# Substitutions in a minibinder against a bacterial Rieske domain

The target, a bacterial Rieske domain-containing protein: MTENNEIIRIQIPDDLLTYGIACITFEEQDIVILSHDNEYRAIERWCPHEDGDLGEGLMFGKHIKCPIHGYIFELDKGQCLNQLNMRAQIYEVEIDSQELILRKIA

The starting design, an 85-residue helical minibinder: MSRSSSSRSREREQNLEAVERSFDALEDLQDAIEAFERAGLTGSPLYREYRRDYRNLLRHVDRLVRENGFDFLDERVARQIRFAQ

Computed backbone of the complex, before any changes:
């Protein structure tokens, strides 16, 4: 039997609407939500290397750079470009009315 | 001497995928740089950061291409180098 993989349902954060980026916490999961090209993407907040804050990262297109050691993650699957053995957790983001639905991806 | 030919082939495929993903990021950085240039914002700290990141990532890609013998990508790398200048 598969465990219940959690669906994270939240109201759309005001910061996301205002600045295109927001940090949320749900049940001890810290998540950065980003807006680009009328799509929302979400990535774990704390960089897998040494917990750099991706919420303070530099976003460009479908990429985000950690401010501490400059690791760049692509936002579709979380692959790090300059450390090939590193991957960050990505969440699928879906809009339902005035809420966001987040699901972890593999 | 424990590497097999299939292990070496898989490593080469992984390295090529890494280069292709890095070209995607270089294109995104180029788009950001050009947007700042069109807006006249080349004095911005963000613009300087985008340009620094572009140069650093390009150096990494160039090393990967040379180290793996991906000569068919030489012209693509050269185009990116000209943009960085």
């Amino acid at each position: 039997m598969t465990e219940n993989n959690e669906i994270i349902r939240i109201q759309i954060p005001d910061d996301l609407l205002t600045y295109g980026i927001a940090c949320i916490t749900f049940e001890e999961q810290d998540i950065v939500i980003l807006s680009h090209d009328n799509e929302y993407r979400a990535i774990e907040r704390w960089c897998p290397h040494e917990d750099g804050d991706l919420g303070e990262g530099l976003m460009f297109g479908k990429h985000i750079k950690c401010p501490i050691h400059g690791y760049i993650f692509e936002l579709d699957k979380g692959q790090c470009l300059n450390q090939l053995n590193m991957r960050a957790q990505i969440y699928e983001v879906e809009i339902d009315s005035q809420e966001l639905i987040l699901r972890k991806i593999a | 001497m424990s590497r097999s030919s299939s292990s070496r082939s898989r490593e080469r495929e992984q390295n090529l995928e890494a280069v292709e993903r890095s070209f995607d990021a270089l294109e995104d950085l180029q788009d950001a740089i050009e947007a700042f240039e069109r807006a006249g914002l080349t004095g911005s700290p963000l613009y300087r950061e985008y340009r620094r990141d572009y140069r650093n990532l390009l150096r990494h890609v160039d090393r990967l291409v040379r180290e793996n013998g991906f000569d068919f990508l030489d012209e693509r790398v050269a185009r990116q180098i000209r943009f960085a200048q």

The binder's first two helices lie across target strand residues Leu58, Met59, Phe60, His63 and Lys65, and loop residues Gly61, Lys62, Gln79, Leu81 and Leu84. Every structure and binding effect here is computed, not measured. Each step alters the running best, initially the starting design.

## Step 1: p.Asp28Val + p.Asp53Tyr

Problem: Binder Asp28 (helix 1) packs against target Phe60 and Gly61 and hydrogen-bonds to His63 and the Lys62 backbone. Binder Asp53 (helix 2) forms a salt bridge with target Lys65. If the running best acquires both substitutions, which way does binding move?

Solution: Downward, most likely, and the variant cannot be placed reliably. Both carboxylates disappear, and either loss could matter.

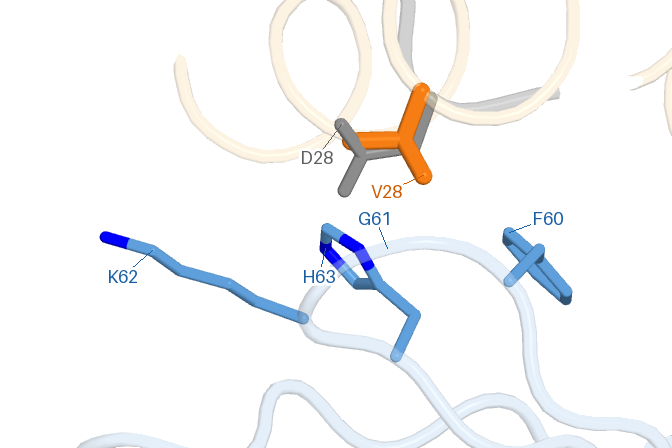
p.Asp28Val, overlaid on the earlier pose near target Phe60 and His63, with the old side chain gray, the new orange and target residues blue. Dashes in these pictures mark polar contacts in a single prediction; the text counts only contacts that most of the models share.

## Step 2: p.Ala25Lys + p.Asp28Glu + p.His60Asp

Problem: Binder Ala25 rests on target His63, which Asp28 hydrogen-bonds, while binder His60 (helix 2) grazes target Leu81. True or false: these substitutions make a weaker binder.

Solution: True, predicted binding weakens, and the pose is uncertain. Longer side chains may crowd target His63, but the effects cannot be separated.

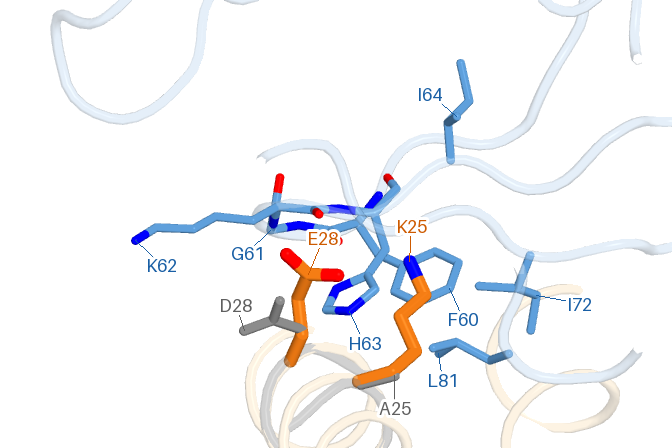
p.Asp28Glu and p.Ala25Lys, overlaid on the earlier pose near target Phe60 and His63.

## Step 3: p.Asp28Glu

Problem: Binder Asp28 hydrogen-bonds to target His63 and the Lys62 backbone. True or false: glutamate here would outperform the running best.

Solution: False, it is predicted to underperform, with no dependable pose. The charge is unchanged, so the extra methylene probably misplaces the carboxylate.

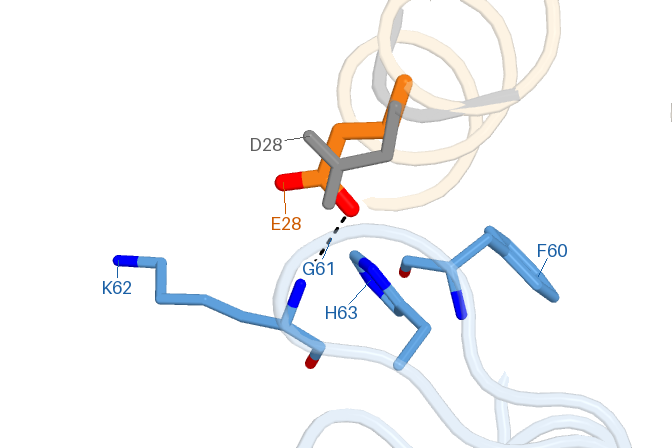
p.Asp28Glu beside target Phe60, Gly61, Lys62 and His63.

## Step 4: p.Tyr50Gln + p.Asp53Pro

Problem: Binder Tyr50 (helix 2) covers target Leu58 and Phe60 and hydrogen-bonds to the Met59 backbone; binder Asp53 pairs with target Lys65. True or false: these substitutions would boost affinity.

Solution: False; predicted affinity goes down, and placement is unreliable. Losing the ring, losing the charge or straining the helix with proline could each contribute.

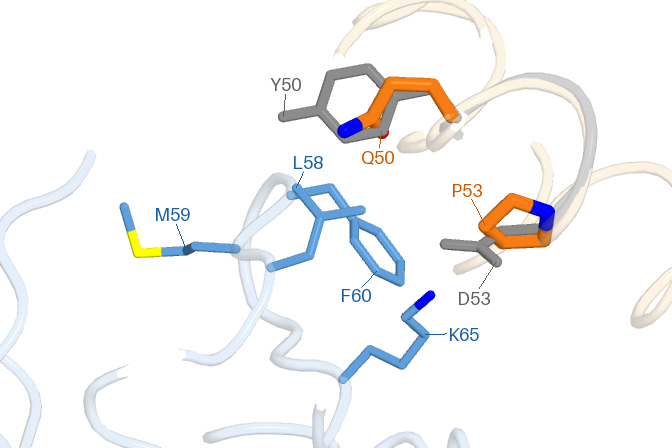
p.Tyr50Gln and p.Asp53Pro, overlaid on the earlier pose near target Leu58, Phe60 and Lys65.

## Step 5: p.Ala18Ile

Problem: Binder Ala18 (helix 1) touches target Leu84. With isoleucine there, which way does binding move?

Solution: Sharply upward, most likely, making this the running best. Ile18 reaches target Gln79, Leu81 and Leu84, plausibly filling hydrophobic space that alanine leaves empty. Binder Arg21 shifts from target Gln79 and Leu81 to Glu74, near positively charged Lys77, and binder His60 hydrogen-bonds to the target Leu81 backbone.

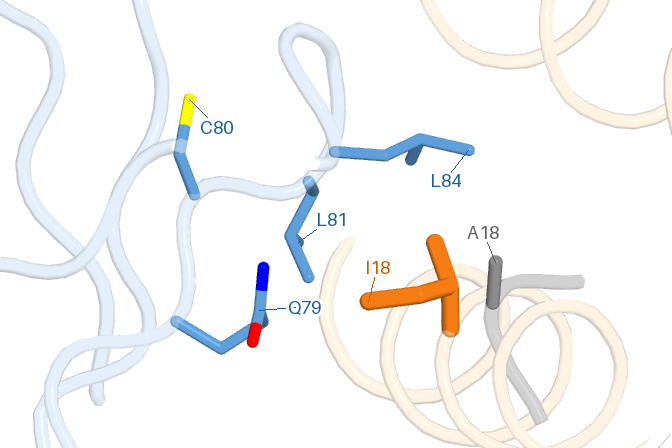
p.Ala18Ile beside target Gln79, Leu81 and Leu84.

## Step 6: p.Arg21Lys + p.Leu29Trp

Problem: On helix 1, binder Arg21 forms a salt bridge with target Glu74, and binder Leu29 packs against target Phe60. True or false: these substitutions weaken binding.

Solution: True, predicted binding is much weaker, and no trustworthy pose emerges. Lysine preserves the charge, so bulky tryptophan is the likelier cause, though it is not tested alone.

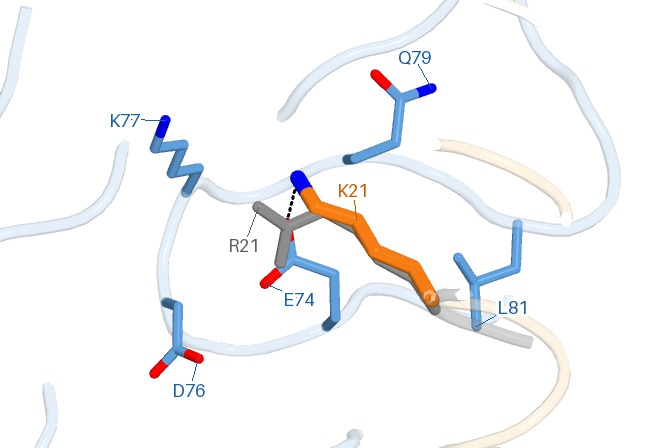
p.Arg21Lys near target Glu74, Lys77 and Leu81.

## Step 7: p.Gln14Phe + p.Arg21Lys

Problem: Binder Gln14 (helix 1) has no lasting target contact; binder Arg21 pairs with target Glu74, close to Lys77. True or false: this variant would outperform the running best.

Solution: True, by a wide predicted margin, and both substitutions carry forward. Phe14 packs against target Gln79 and Leu84. Lys21 keeps the salt bridge, sits clear of Lys77 and touches Leu81, which binder Ile18 leaves. Added hydrophobic burial and reduced repulsion may both help.

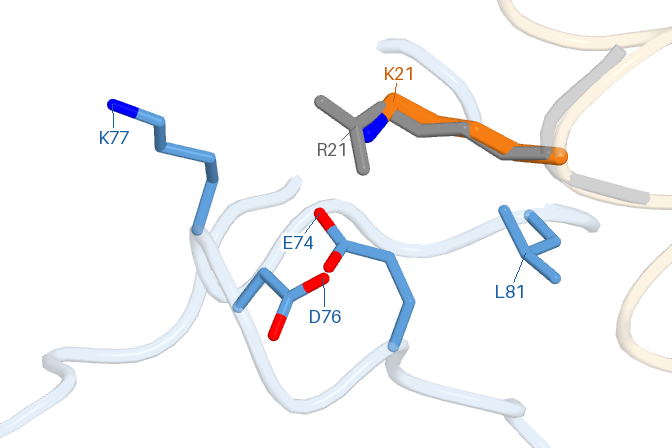
p.Arg21Lys beside target Glu74, Lys77 and Leu81.

## Step 8: p.Asp24Asn + p.Asp28Ala

Problem: Binder Asp24 (helix 1) brushes target His63, while binder Asp28 hydrogen-bonds to it and to the Lys62 backbone. True or false: these substitutions would boost affinity.

Solution: False; predicted affinity falls steeply, and the pose is unresolved. Alanine cannot make those hydrogen bonds, a likely cause, although Asn24 may contribute.

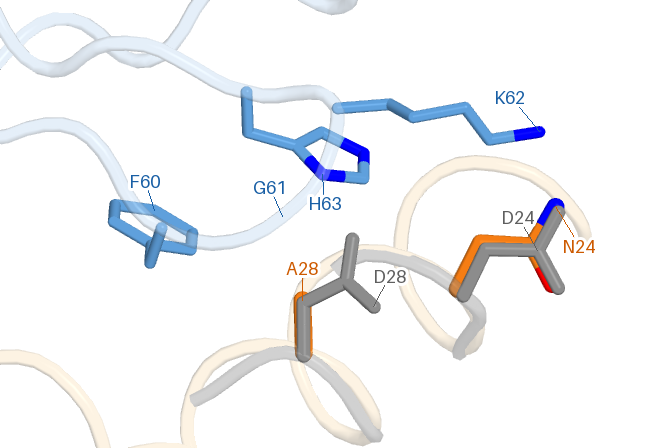
p.Asp28Ala and p.Asp24Asn, overlaid on the earlier pose near target Lys62 and His63.

## Step 9: p.Asp24Tyr + p.Leu29Glu

Problem: Binder Asp24 skims target His63, and binder Leu29 lies against target Phe60. With both substitutions, which way does binding move?

Solution: Far downward, most likely. The new residues touch the same partners, so contacts alone do not explain it. Burying a charge in place of leucine could be costly.

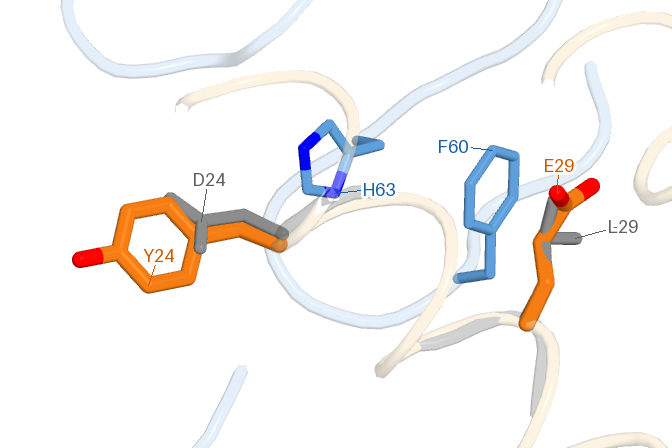
p.Leu29Glu and p.Asp24Tyr beside target Phe60 and His63.

## Step 10: p.Glu20Arg

Problem: Binder Glu20 (helix 1) makes no steady target contact. True or false: reversing its charge weakens binding.

Solution: False; predicted binding barely shifts, and the running best stands. Arg20 also stays off the target, presumably why its charge matters little.

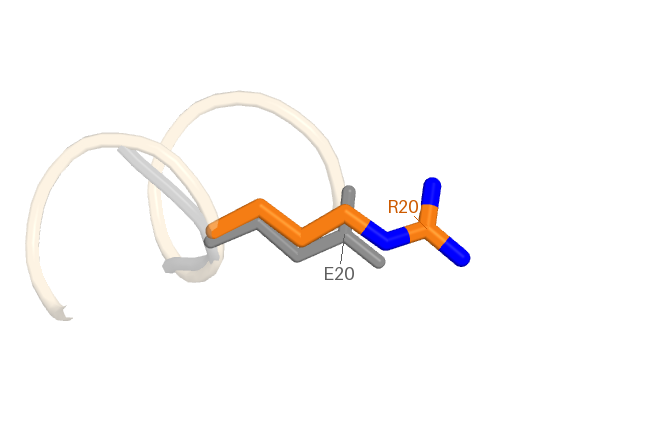
p.Glu20Arg, with no target residue close enough to draw.

## Step 11: p.Lys21Ala + p.Ala25Gly + p.Asp53Asn

Problem: Binder Lys21 and Asp53 form salt bridges with target Glu74 and Lys65, respectively, and binder Ala25 rests on target His63. True or false: this variant would outperform the running best.

Solution: False, it is predicted to underperform badly. Both salt bridges vanish, and Ala21 and Gly25 only graze the target. Binder Phe14 also leaves target Gln79, and binder Leu46 leaves target Leu58. The losses probably add up.

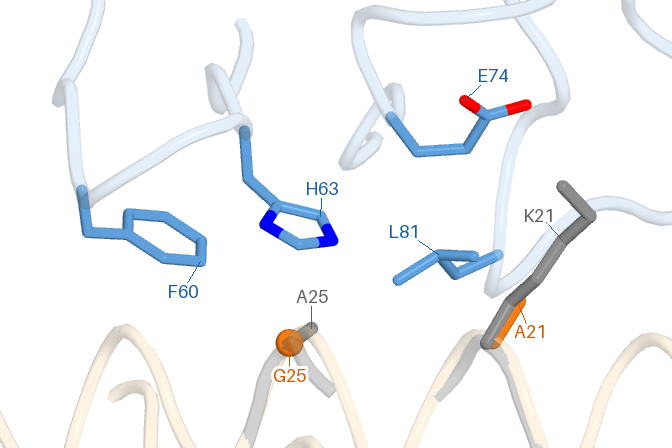
p.Lys21Ala and p.Ala25Gly near target Phe60, His63, Glu74 and Leu81.

## Step 12: p.Gln80Ala

Problem: Binder Gln80 (helix 3) has no persistent target contact. True or false: alanine here would boost affinity.

Solution: False; predicted affinity stays level, and the substitution is not kept. Ala80 likewise lies outside the interface.

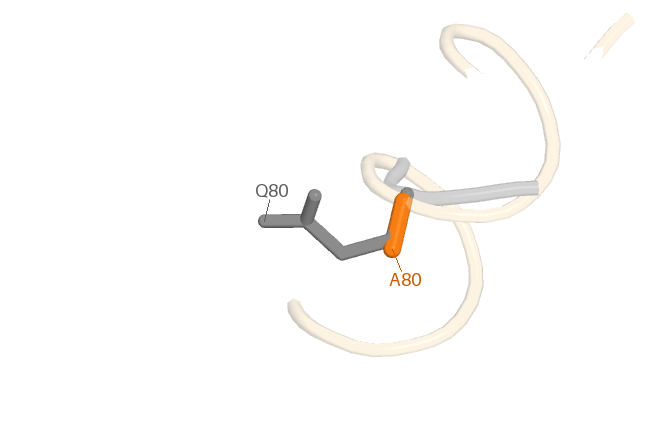
p.Gln80Ala, with no target residue near enough to show.

## Step 13: p.Lys21Tyr

Problem: Binder Lys21 packs against target Glu74 and Leu81 and pairs with Glu74's charge. With tyrosine there, which way does binding move?

Solution: Steeply downward, most likely. Tyr21 touches both residues but forms no salt bridge, suggesting that packing cannot replace the positive charge.

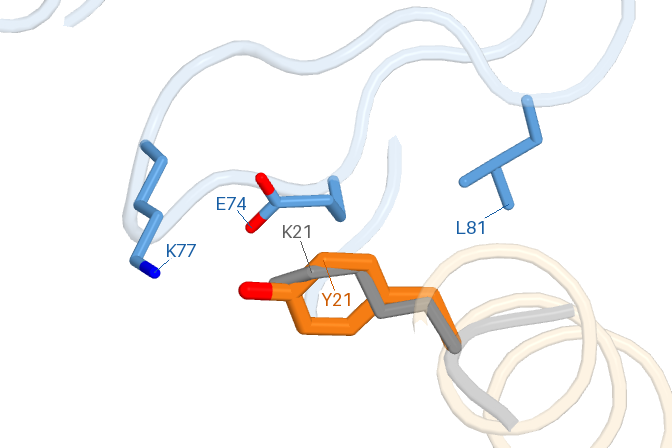
p.Lys21Tyr beside target Glu74, Lys77 and Leu81.

## Step 14: p.Lys21Phe + p.Ala25Leu + p.Leu29Met

Problem: Binder Lys21, Ala25 and Leu29 meet target Glu74, His63 and Phe60, respectively. True or false: these substitutions weaken binding.

Solution: True, greatly so in the prediction, which finds no convincing pose. Phenylalanine cannot form the salt bridge, and leucine may crowd target His63; methionine's share is unknown.

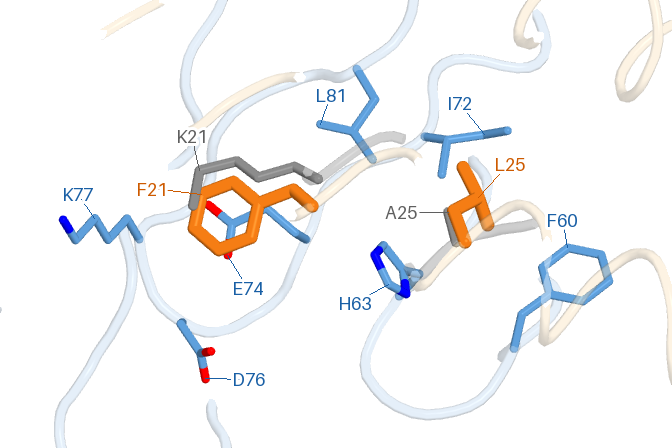
p.Ala25Leu and p.Lys21Phe near target His63, Glu74 and Leu81.

## Step 15: p.Lys21Ser + p.Asp28Tyr

Problem: Binder Lys21 pairs with target Glu74, and binder Asp28 hydrogen-bonds to target His63 and the Lys62 backbone. True or false: this variant would outperform the running best.

Solution: False, it is predicted to fall far short. Ser21 hydrogen-bonds to target His63 and Tyr28 to target His36, while binder Tyr50 loses target Met59 and Phe60. The new bonds apparently cannot make up for the original interactions.

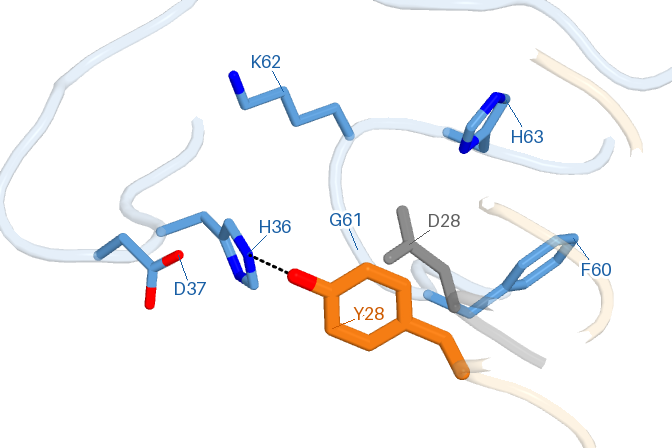
p.Asp28Tyr beside target His36, Phe60 and Gly61.

## Step 16: p.Ala32Glu + p.His60Thr + p.Gln80Ala

Problem: Binder Ala32 (helix 1) and Gln80 lack steady contacts. Binder His60 touches target Asn82 and hydrogen-bonds to the Leu81 backbone. True or false: these substitutions would boost affinity.

Solution: True, predicted affinity goes up, and all three carry forward. Glu32 packs against target Phe60, and Thr60 only brushes target Leu81. Binder Asp28 gains packing against target His63, while binder Tyr50 loses its bond to target Met59. Ala80 is neutral alone, so Glu32, Thr60 or both probably account for the gain.

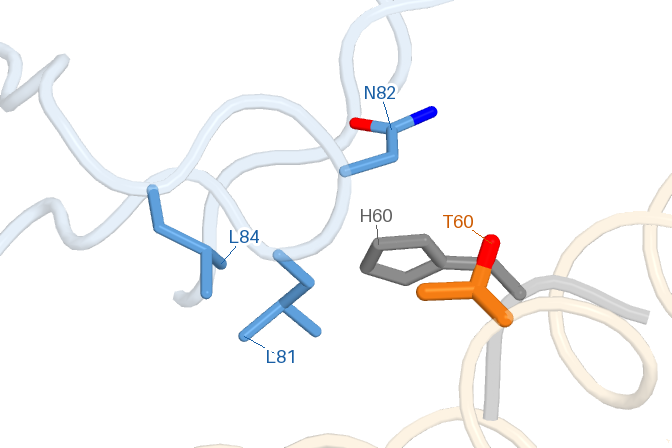
p.His60Thr near target Leu81, Asn82 and Leu84.

## Step 17: p.Phe14Leu + p.Glu49Gln

Problem: Binder Phe14 lies against target Leu84. Binder Glu49 (helix 2) touches target Leu58 and forms a salt bridge with Lys65. With both substitutions, which way does binding move?

Solution: A long way down, most likely. Leu14 loses steady contact, Gln49 only skims its partners, and binder Lys21 leaves target Leu81. Shorter reach and lost charge may each contribute.

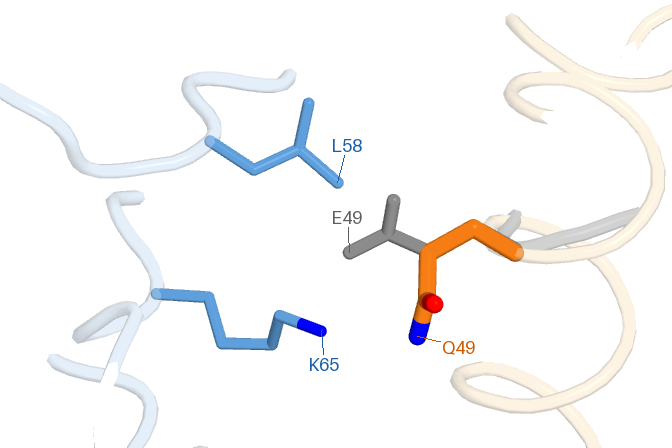
p.Glu49Gln near target Leu58 and Lys65.

## Step 18: p.Asp53Asn

Problem: Binder Asp53 forms a salt bridge with target Lys65. True or false: asparagine here weakens binding.

Solution: True, predicted binding weakens. Asn53 still touches Lys65, but without the salt bridge. Binder Tyr50 regains its bond to target Met59, while binder Asp28 and Leu46 lose packing against target His63 and Leu58. With shape nearly unchanged, the missing charge is the likely cause.

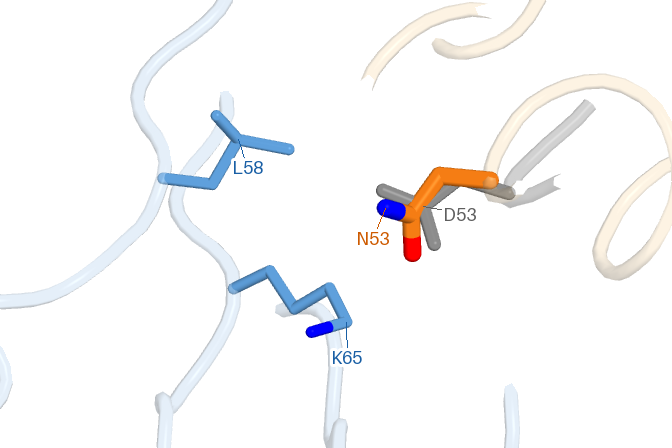
p.Asp53Asn near target Leu58 and Lys65.

## Step 19: p.Lys21Arg + p.Glu32Leu + p.Asp53Pro

Problem: Binder Lys21 pairs with target Glu74, binder Glu32 lies on target Phe60, and binder Asp53 pairs with target Lys65. True or false: this variant would outperform the running best.

Solution: False, it is predicted to trail by a long way. Arg21 keeps its salt bridge but approaches target Lys77, Leu32 still touches Phe60, and Pro53 cannot pair with Lys65. Binder Asp28 loses its bond to the target Lys62 backbone. New packing by binder Leu57 and Leu64 apparently fails to compensate.

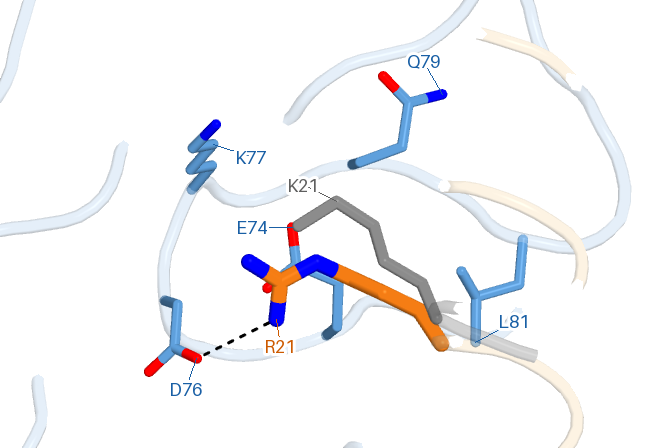
p.Lys21Arg near target Glu74, Lys77 and Leu81.

## The final design

The overall best comes from step 16 and carries p.Gln14Phe + p.Ala18Ile + p.Arg21Lys + p.Ala32Glu + p.His60Thr + p.Gln80Ala. It is predicted to bind far better than the start, with a confidently modelled interface.

Its sequence: MSRSSSSRSREREFNLEIVEKSFDALEDLQDEIEAFERAGLTGSPLYREYRRDYRNLLRTVDRLVRENGFDFLDERVARAIRFAQ

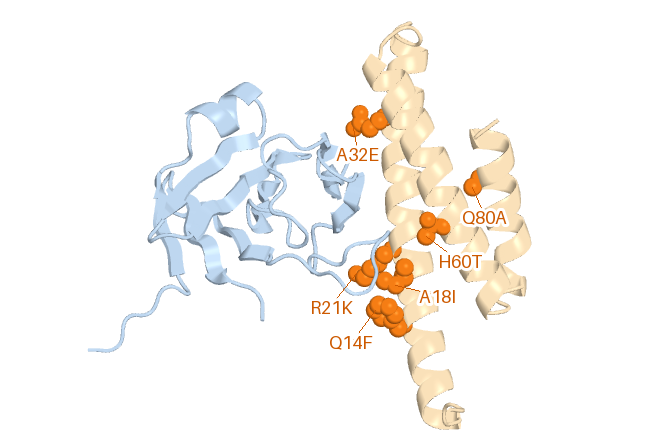
The final complex, with the target pale blue, the binder pale orange and side chains that differ from the start as orange spheres.

## What this target wants

The predictions favor large hydrophobic side chains against the target loop bearing Gln79 and Leu84: isoleucine at binder position 18 and, on less direct evidence, phenylalanine at 14. They also favor complementary charges, with binder Lys21 facing target Glu74, and binder Asp53 and probably Glu49 facing target Lys65. Binder position 28 suits aspartate, which hydrogen-bonds to target His63 and the Lys62 backbone; even glutamate fares worse.

Binder Ala25 against target His63, and binder Leu29, Glu32, Leu46 and Tyr50 over target Leu58 and Phe60, complete the interface, though none is tested alone. The predictions argue against neutralizing the salt bridges or replacing Asp28 and, more tentatively, against bulk at 25, tryptophan or charge at 29, and proline in helix 2. The substitutions tried at binder positions 20 and 80, off the interface, make little predicted difference.